# Tuning a minibinder against a bacterial nuclease

The target is a nuclease from Alphaproteobacteria, or possibly one domain of it: MWKPPLLALLLLSPAPPAGGGGRDALMDEIERKVVLPDGARPLRDYGRNYALAGRGIVRGTYLLPLPPRDPASGCAVMLPDLTSRPCTRKEVRQSVAAEAALTAAQTRAGTRRWFDDPRRLPRIFDGGCAQVTVEYDVAAHHVLAVACNGDA

The starting design is a 91-residue minibinder: MSERIKVDGNGVYTVEAEGDDPYDNEVFPTEIDGRPFFRIVAIPPDDGEEPETFLVELPVPAEGLDEEELLAEIEAAVERVRRHLRAEEAR

The binder's fifth strand pairs with the target's backbone from G74 to M78. Its third and fourth strands lie against the target helix carrying E91, S95, E99 and L102, while several residues near its N-terminus touch the target's F125.

All structures and binding outcomes here come from computer prediction rather than experiment. Each variant is compared with the working design, the best one so far.

## What do T14I and E26W do?

On the binder's second strand, T14 touches the target's F125. On the third, E26 forms a salt bridge with the target's R69.

This variant is expected to be a stronger binder and becomes the working design. The binder repositions, with I14 against the target's I124 and W26 against its L66 and L102. Covering those greasy side chains may be worth more than the salt bridge, though neither change is tested alone.

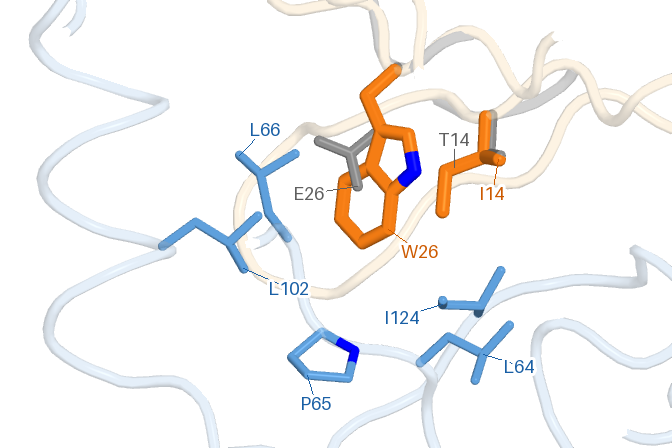
T14I and E26W near the target's L66, L102 and I124, with the old binder laid onto the new pose; old side chains are gray, new ones orange and target residues blue. Here and below, any dashes link polar atoms that lie close in one sampled model; the discussion ignores those that don't recur across predictions.

## Do E16D and E31D matter?

Both changes shorten an acidic side chain. The binder's loop residue E16 touches the target's G127 and hydrogen-bonds to the G128 backbone, while E31 grazes the target's Q94.

The pair is predicted to be harmless but no better, and is set aside. D16 bonds to the G127 backbone instead, and D31 still grazes Q94, so shorter acids seem to serve equally well.

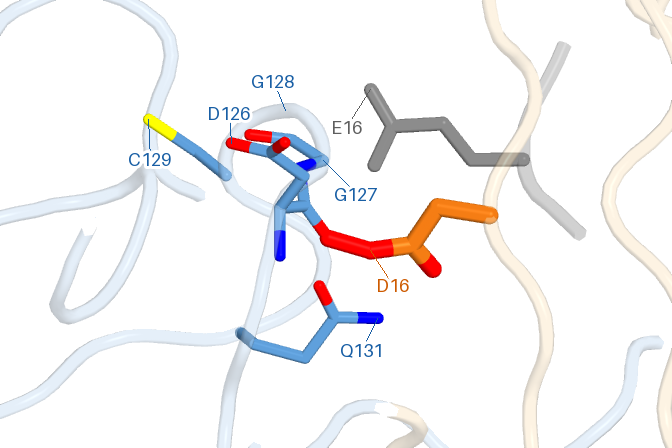
E16D beside the target's D126, G127 and G128.

## How do D47N and L55F fare?

In a binder loop, D47 forms a salt bridge with the target's R41. L55, on the paired strand, nestles among the target's C75, V77, C87, E91 and S95.

The result is a large predicted loss. N47 has no steady partner, and F55 keeps the strand pairing but loses E91. The missing charge, a ring too bulky for the pocket, or both could be responsible.

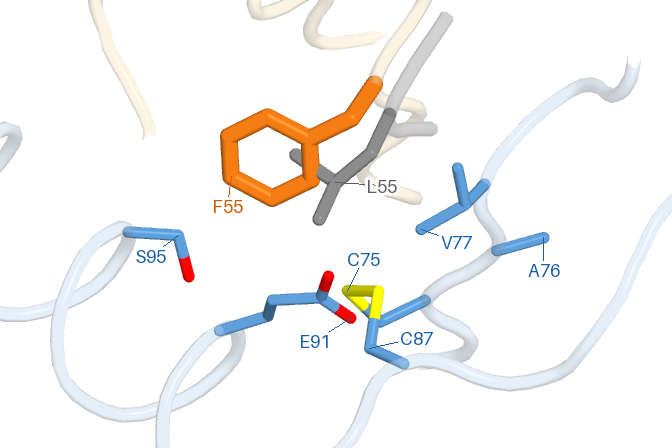
L55F among the target's C75, V77, C87, E91 and S95.

## What happens with I32R?

I32, on the binder's third strand, rests against E91 of the target helix.

The variant is predicted to bind far more weakly. R32 makes a salt bridge with E91 but also approaches the target's positively charged R85. The binder shifts, and its W26 and F28 lose contacts along the helix. A long, charged side chain probably fits poorly here, even with an acid to pair with.

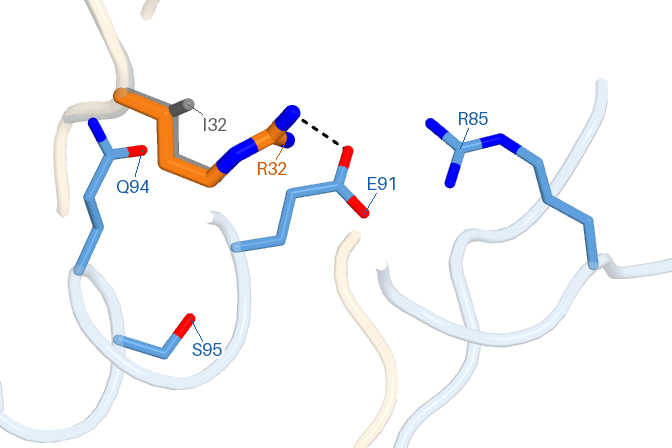
I32R near the target's R85, E91 and Q94, with the old binder laid onto the new pose.

## What about R4I and I14V?

R4, on the binder's first strand, has no steady target contact, while I14 touches the target's I124.

Predicted binding is about the same, so neither change is kept. I4 brushes the target's D126, and V14 loses I124. That contact apparently contributes little.

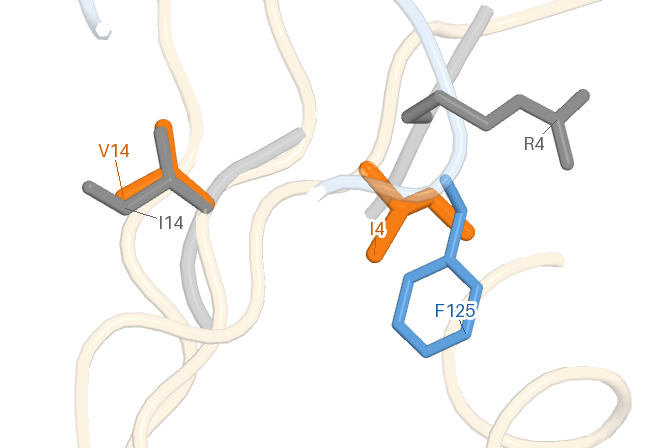
R4I and I14V near the target's F125, with the old binder laid onto the new pose.

## Do K6Y and E31L make a difference?

The binder's K6 has no lasting partner in this pose, and E31 only skims the target's Q94.

Together the changes are predicted to be harmless, with no gain to keep. Y6 finds no partner either, and L31 skims Q94 as before. Hydrophobic groups presumably add little when they have nothing to cover.

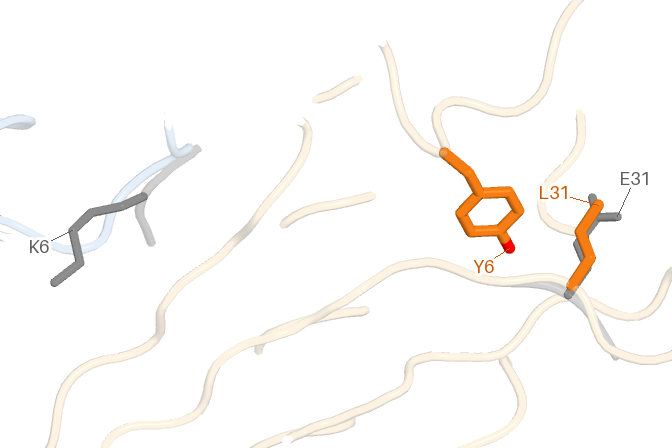
K6Y and E31L, with the old binder laid onto the new pose and no target residue close enough to draw.

## Where do N10R and T53W lead?

The binder's N10 makes no steady contact. T53, on the paired strand, hydrogen-bonds to the target's R69, touches C75 and shares backbone bonds with G74 and A76.

This is expected to be a much weaker binder. R10 reaches the target's L66 and Q106. W53 keeps the backbone bonds but gives up R69 and presses against the target's V92 and S95. Its ring may force the shift in pose that follows, though R10 could contribute.

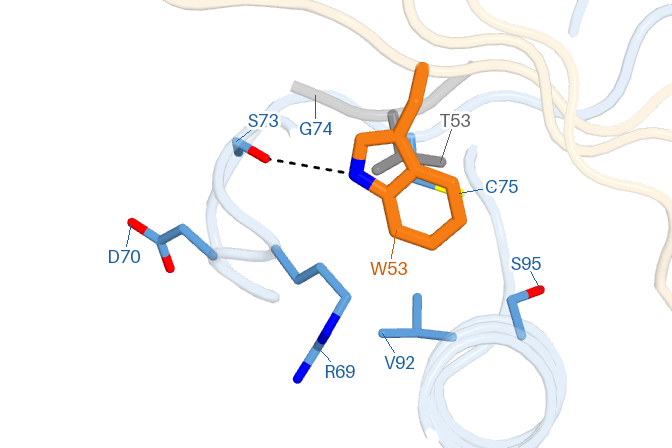
T53W among the target's R69, C75, V92 and S95.

## What comes of F28H and L55R?

The binder's F28 lies against the target's L66, A98, E99 and L102, and L55 fills the pocket beside the target's C75 and V77.

The pair is predicted to be very harmful. No reliable placement of the binder emerges, so new contacts cannot be assigned. Making two hydrophobic anchors more polar is a plausible cause, but their shares cannot be separated.

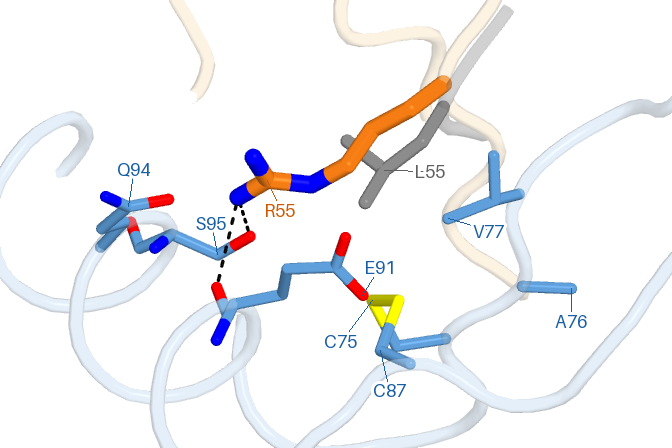
L55R with the target's C75, V77, C87 and E91.

## How do V12E and F28V play out?

V12, on the binder's second strand, lightly touches the target's L102, beside the patch that F28 covers.

This variant is predicted to bind more weakly, and the pose moves. E12 sits near the target's E99, another negative charge, while V28 retains A98 and L102 but loses L66 and E99. Repulsion and thinner packing are both likely contributors.

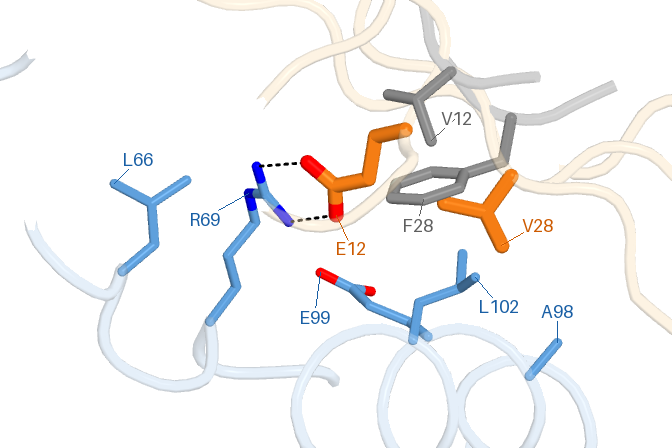
V12E and F28V near the target's L66, A98, E99 and L102.

## What do I32V and V56I change?

The binder's I32 leans on the target's E91, and V56, on the paired strand, touches the target's M78.

The swaps are predicted to be neutral and are not carried forward. Each new residue keeps the same partner, suggesting that these spots tolerate one carbon more or less in a branched side chain.

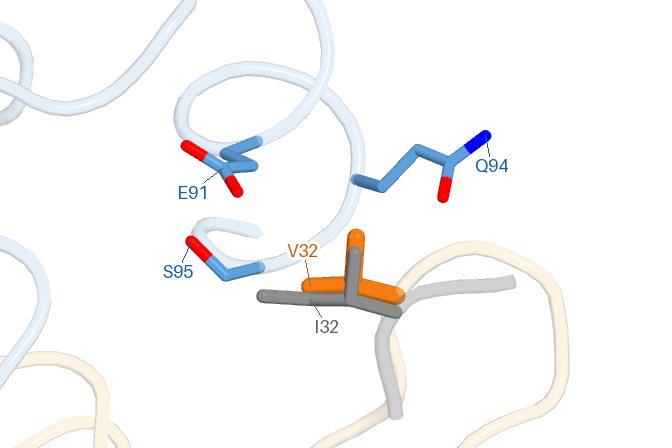
I32V beside the target's E91, Q94 and S95.

## What if T30S accompanies I32R?

The binder's T30 touches the target's S95 and hydrogen-bonds to the Q94 backbone, while I32 rests on E91.

The combination is a predicted loss. S30 only brushes the target's A98, and R32 again pairs with E91 close to R85 as the binder shifts. Since I32R is predicted to be harmful alone, it is the likelier cause.

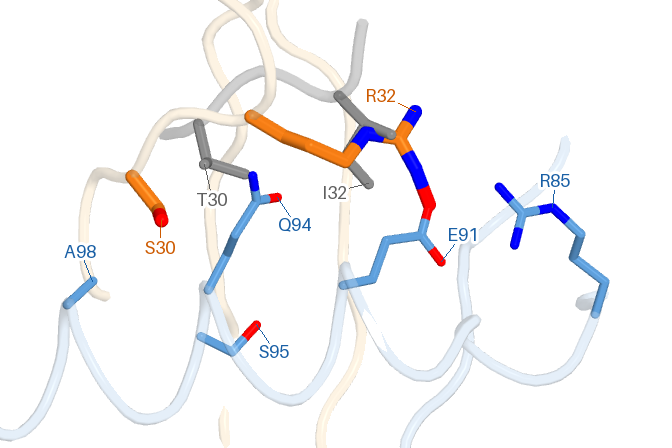
T30S and I32R near the target's R85, E91 and A98, with Q94 and S95 also drawn.

## What is the effect of E31D and R80L?

E31 is again at the edge of the target's Q94. R80, in the binder's helix, hydrogen-bonds to the target's L79 backbone and touches its L82.

Predicted binding hardly moves, and the working design stands. D31 stays marginal, and L80 makes only glancing contact with the target's M78 and L82. The arginine's hydrogen bond seems dispensable.

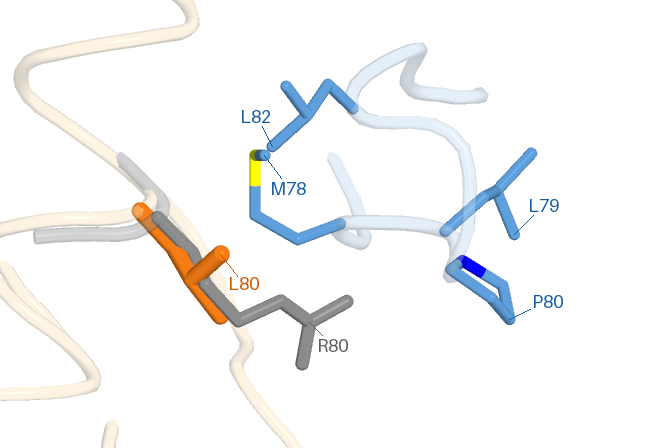
R80L near the target's M78, L79 and L82.

## What does G11E do?

G11, on the binder's second strand, has no steady contact with the target.

The change is a predicted gain and joins the working design. E11 has no steady contact either, so its own contacts do not explain the result. Elsewhere, the binder's K6 gains a backbone bond with the target's R123, and I43 meets the target's P67. Replacing a flexible glycine may steady the sheet and help the neighbouring first strand pair with the target.

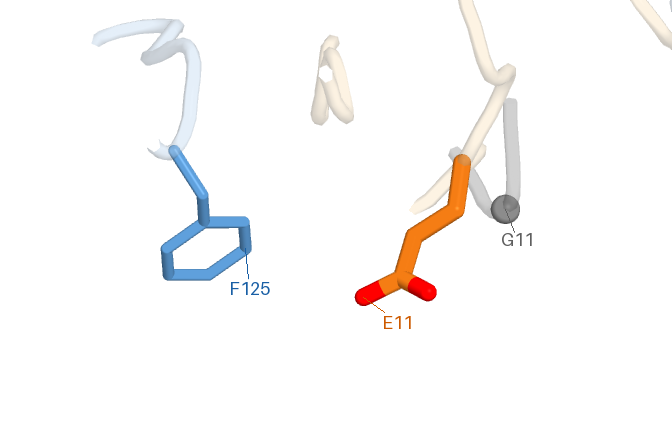
G11E with the target's F125.

## How do I5F and T53L turn out?

The binder's first strand now runs along the target, with I5 touching the target's I124. T53 still bonds to the target's R69, G74 and A76.

This variant is expected to be a weaker binder. F5 moves to the target's R123, and the binder's R4 loses its backbone bond with F125 as the pose shifts. L53 loses the hydrogen bonds to R69 and G74. Either change could be upsetting the strand alignment.

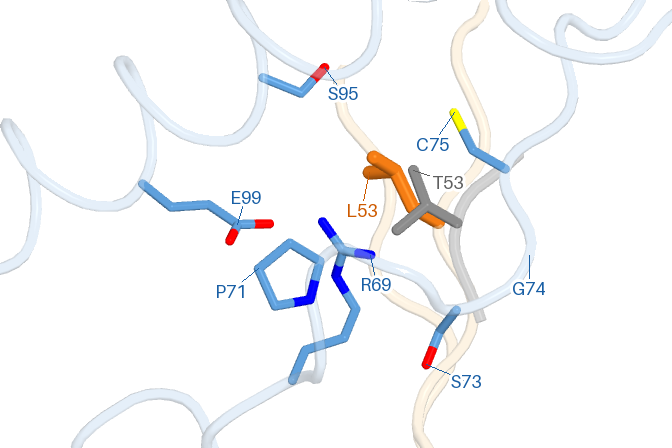
T53L near the target's R69, G74 and C75.

## What follows from I32Y?

In the working design, the binder's I32 sits against the target's E91 and S95.

Tyrosine is predicted to be harmful. It touches Q94 and hydrogen-bonds to S95, but leaves E91. The binder shifts, and its second strand replaces the first in pairing with the target's F125. Alongside the arginine and valine variants, this suggests that position 32 suits a compact hydrophobic side chain.

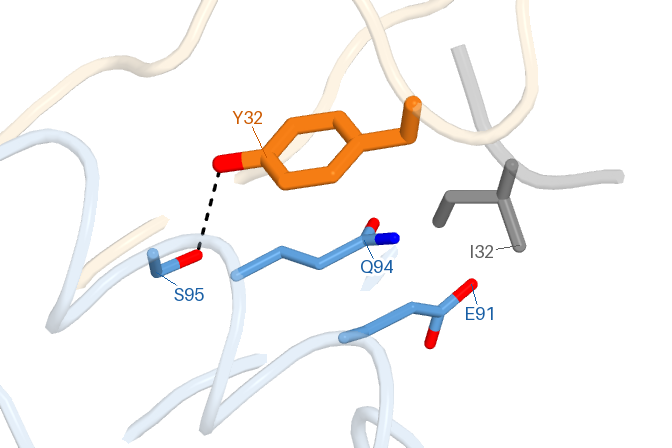
I32Y beside the target's E91, Q94 and S95.

## What do E3T and T30Y bring?

The binder's E3 lies against the target's D126 and G127, and T30 touches the target's S95.

The variant is predicted to bind more weakly. T3 has no steady contact. Y30 bonds to the backbone of the target's Q94 and S95, but the binder's D33 loses its own backbone bond to Q94. Crowding at the helix or a looser first strand could explain the outcome.

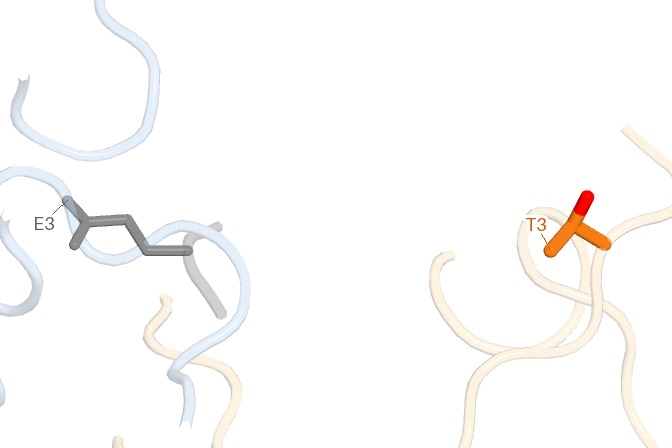
E3T, with the old binder laid onto the new pose and no target residue close enough to draw.

## What happens with K6W and T53Y?

The binder's K6 shares a backbone bond with the target's R123, while T53 bonds to the target's R69, G74 and A76.

The pair brings a large predicted loss. W6 merely grazes the target's R120, Y53 loses the R69 and G74 bonds, and the first strand's pairing slips. Every larger residue tried at 53 loses the R69 hydrogen bond and comes with a shifted pose. That implicates the position, although a second change is always present.

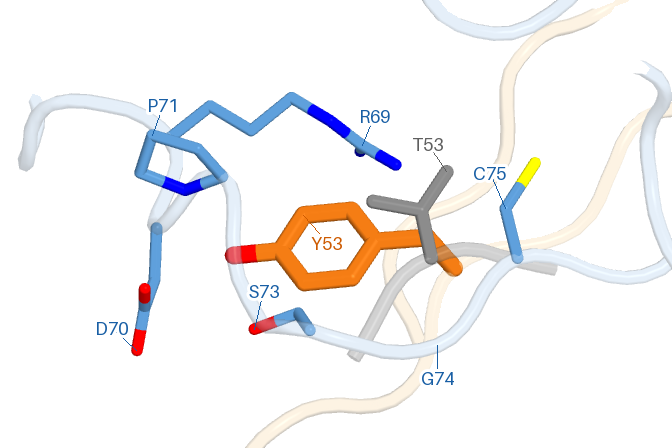
T53Y near the target's R69, S73 and G74.

## And K6D with F54V?

The binder's K6 holds the target's R123 through the backbone alone. F54, on the fifth strand, touches the target's A76 and M78.

This variant is predicted to bind more tightly and becomes the working design. D6 keeps the backbone bond and adds a salt bridge with R123, while V54 retains only M78. Placing an acid opposite the arginine is an appealing explanation, but F54V may also contribute.

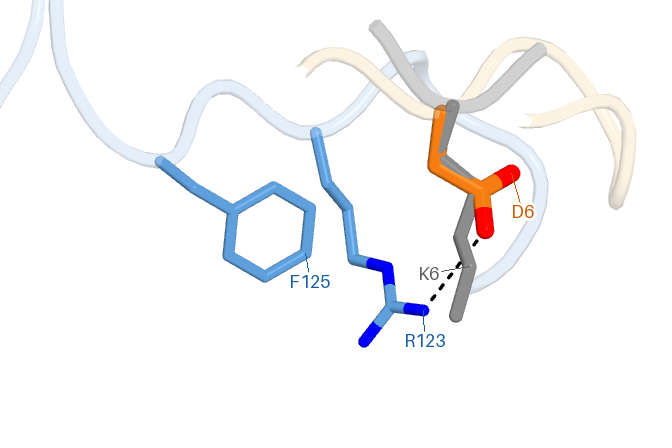
K6D beside the target's R123 and F125.

## The resulting design

The best design overall carries K6D, G11E, T14I, E26W and F54V: MSERIDVDGNEVYIVEAEGDDPYDNWVFPTEIDGRPFFRIVAIPPDDGEEPETVLVELPVPAEGLDEEELLAEIEAAVERVRRHLRAEEAR

It is expected to be a much stronger binder than the starting design, and its interface is predicted with confidence.

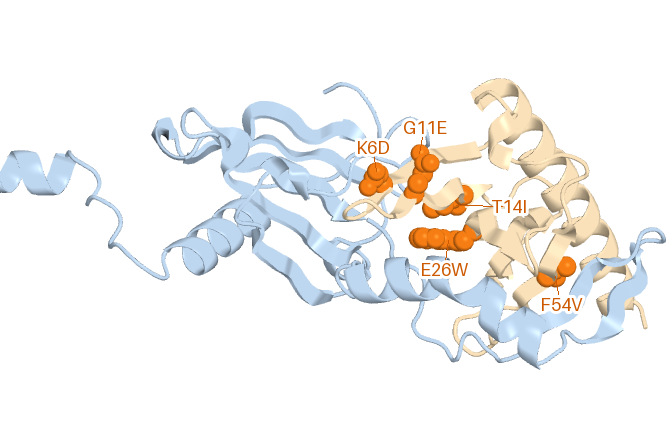
The final complex, with the target pale blue, the binder pale orange and side chains that differ from the start as orange spheres.

## What this target wants

The predictions favor a binder that pairs backbones with the target in two places: binder positions 53 and 55 with the target's G74 to M78, and positions 4 and 6 with its F125 and R123. They favor small, polar threonine at 53, leucine at 55 and an acid at 6, with glutamate rather than glycine at 11.

Between those anchors, the favored designs cover the target's L66, A98 and L102 with the aromatic W26 and F28, and place compact isoleucine or valine at 32 against E91. Binder positions 31 and 80 appear more forgiving.

The predictions argue against arginine or tyrosine at 32. With less certainty, because the changes come in pairs, they also disfavor larger residues at 53, an aromatic or charged residue at 55, a smaller or polar one at 28, and an acid at 12 facing the target's E99.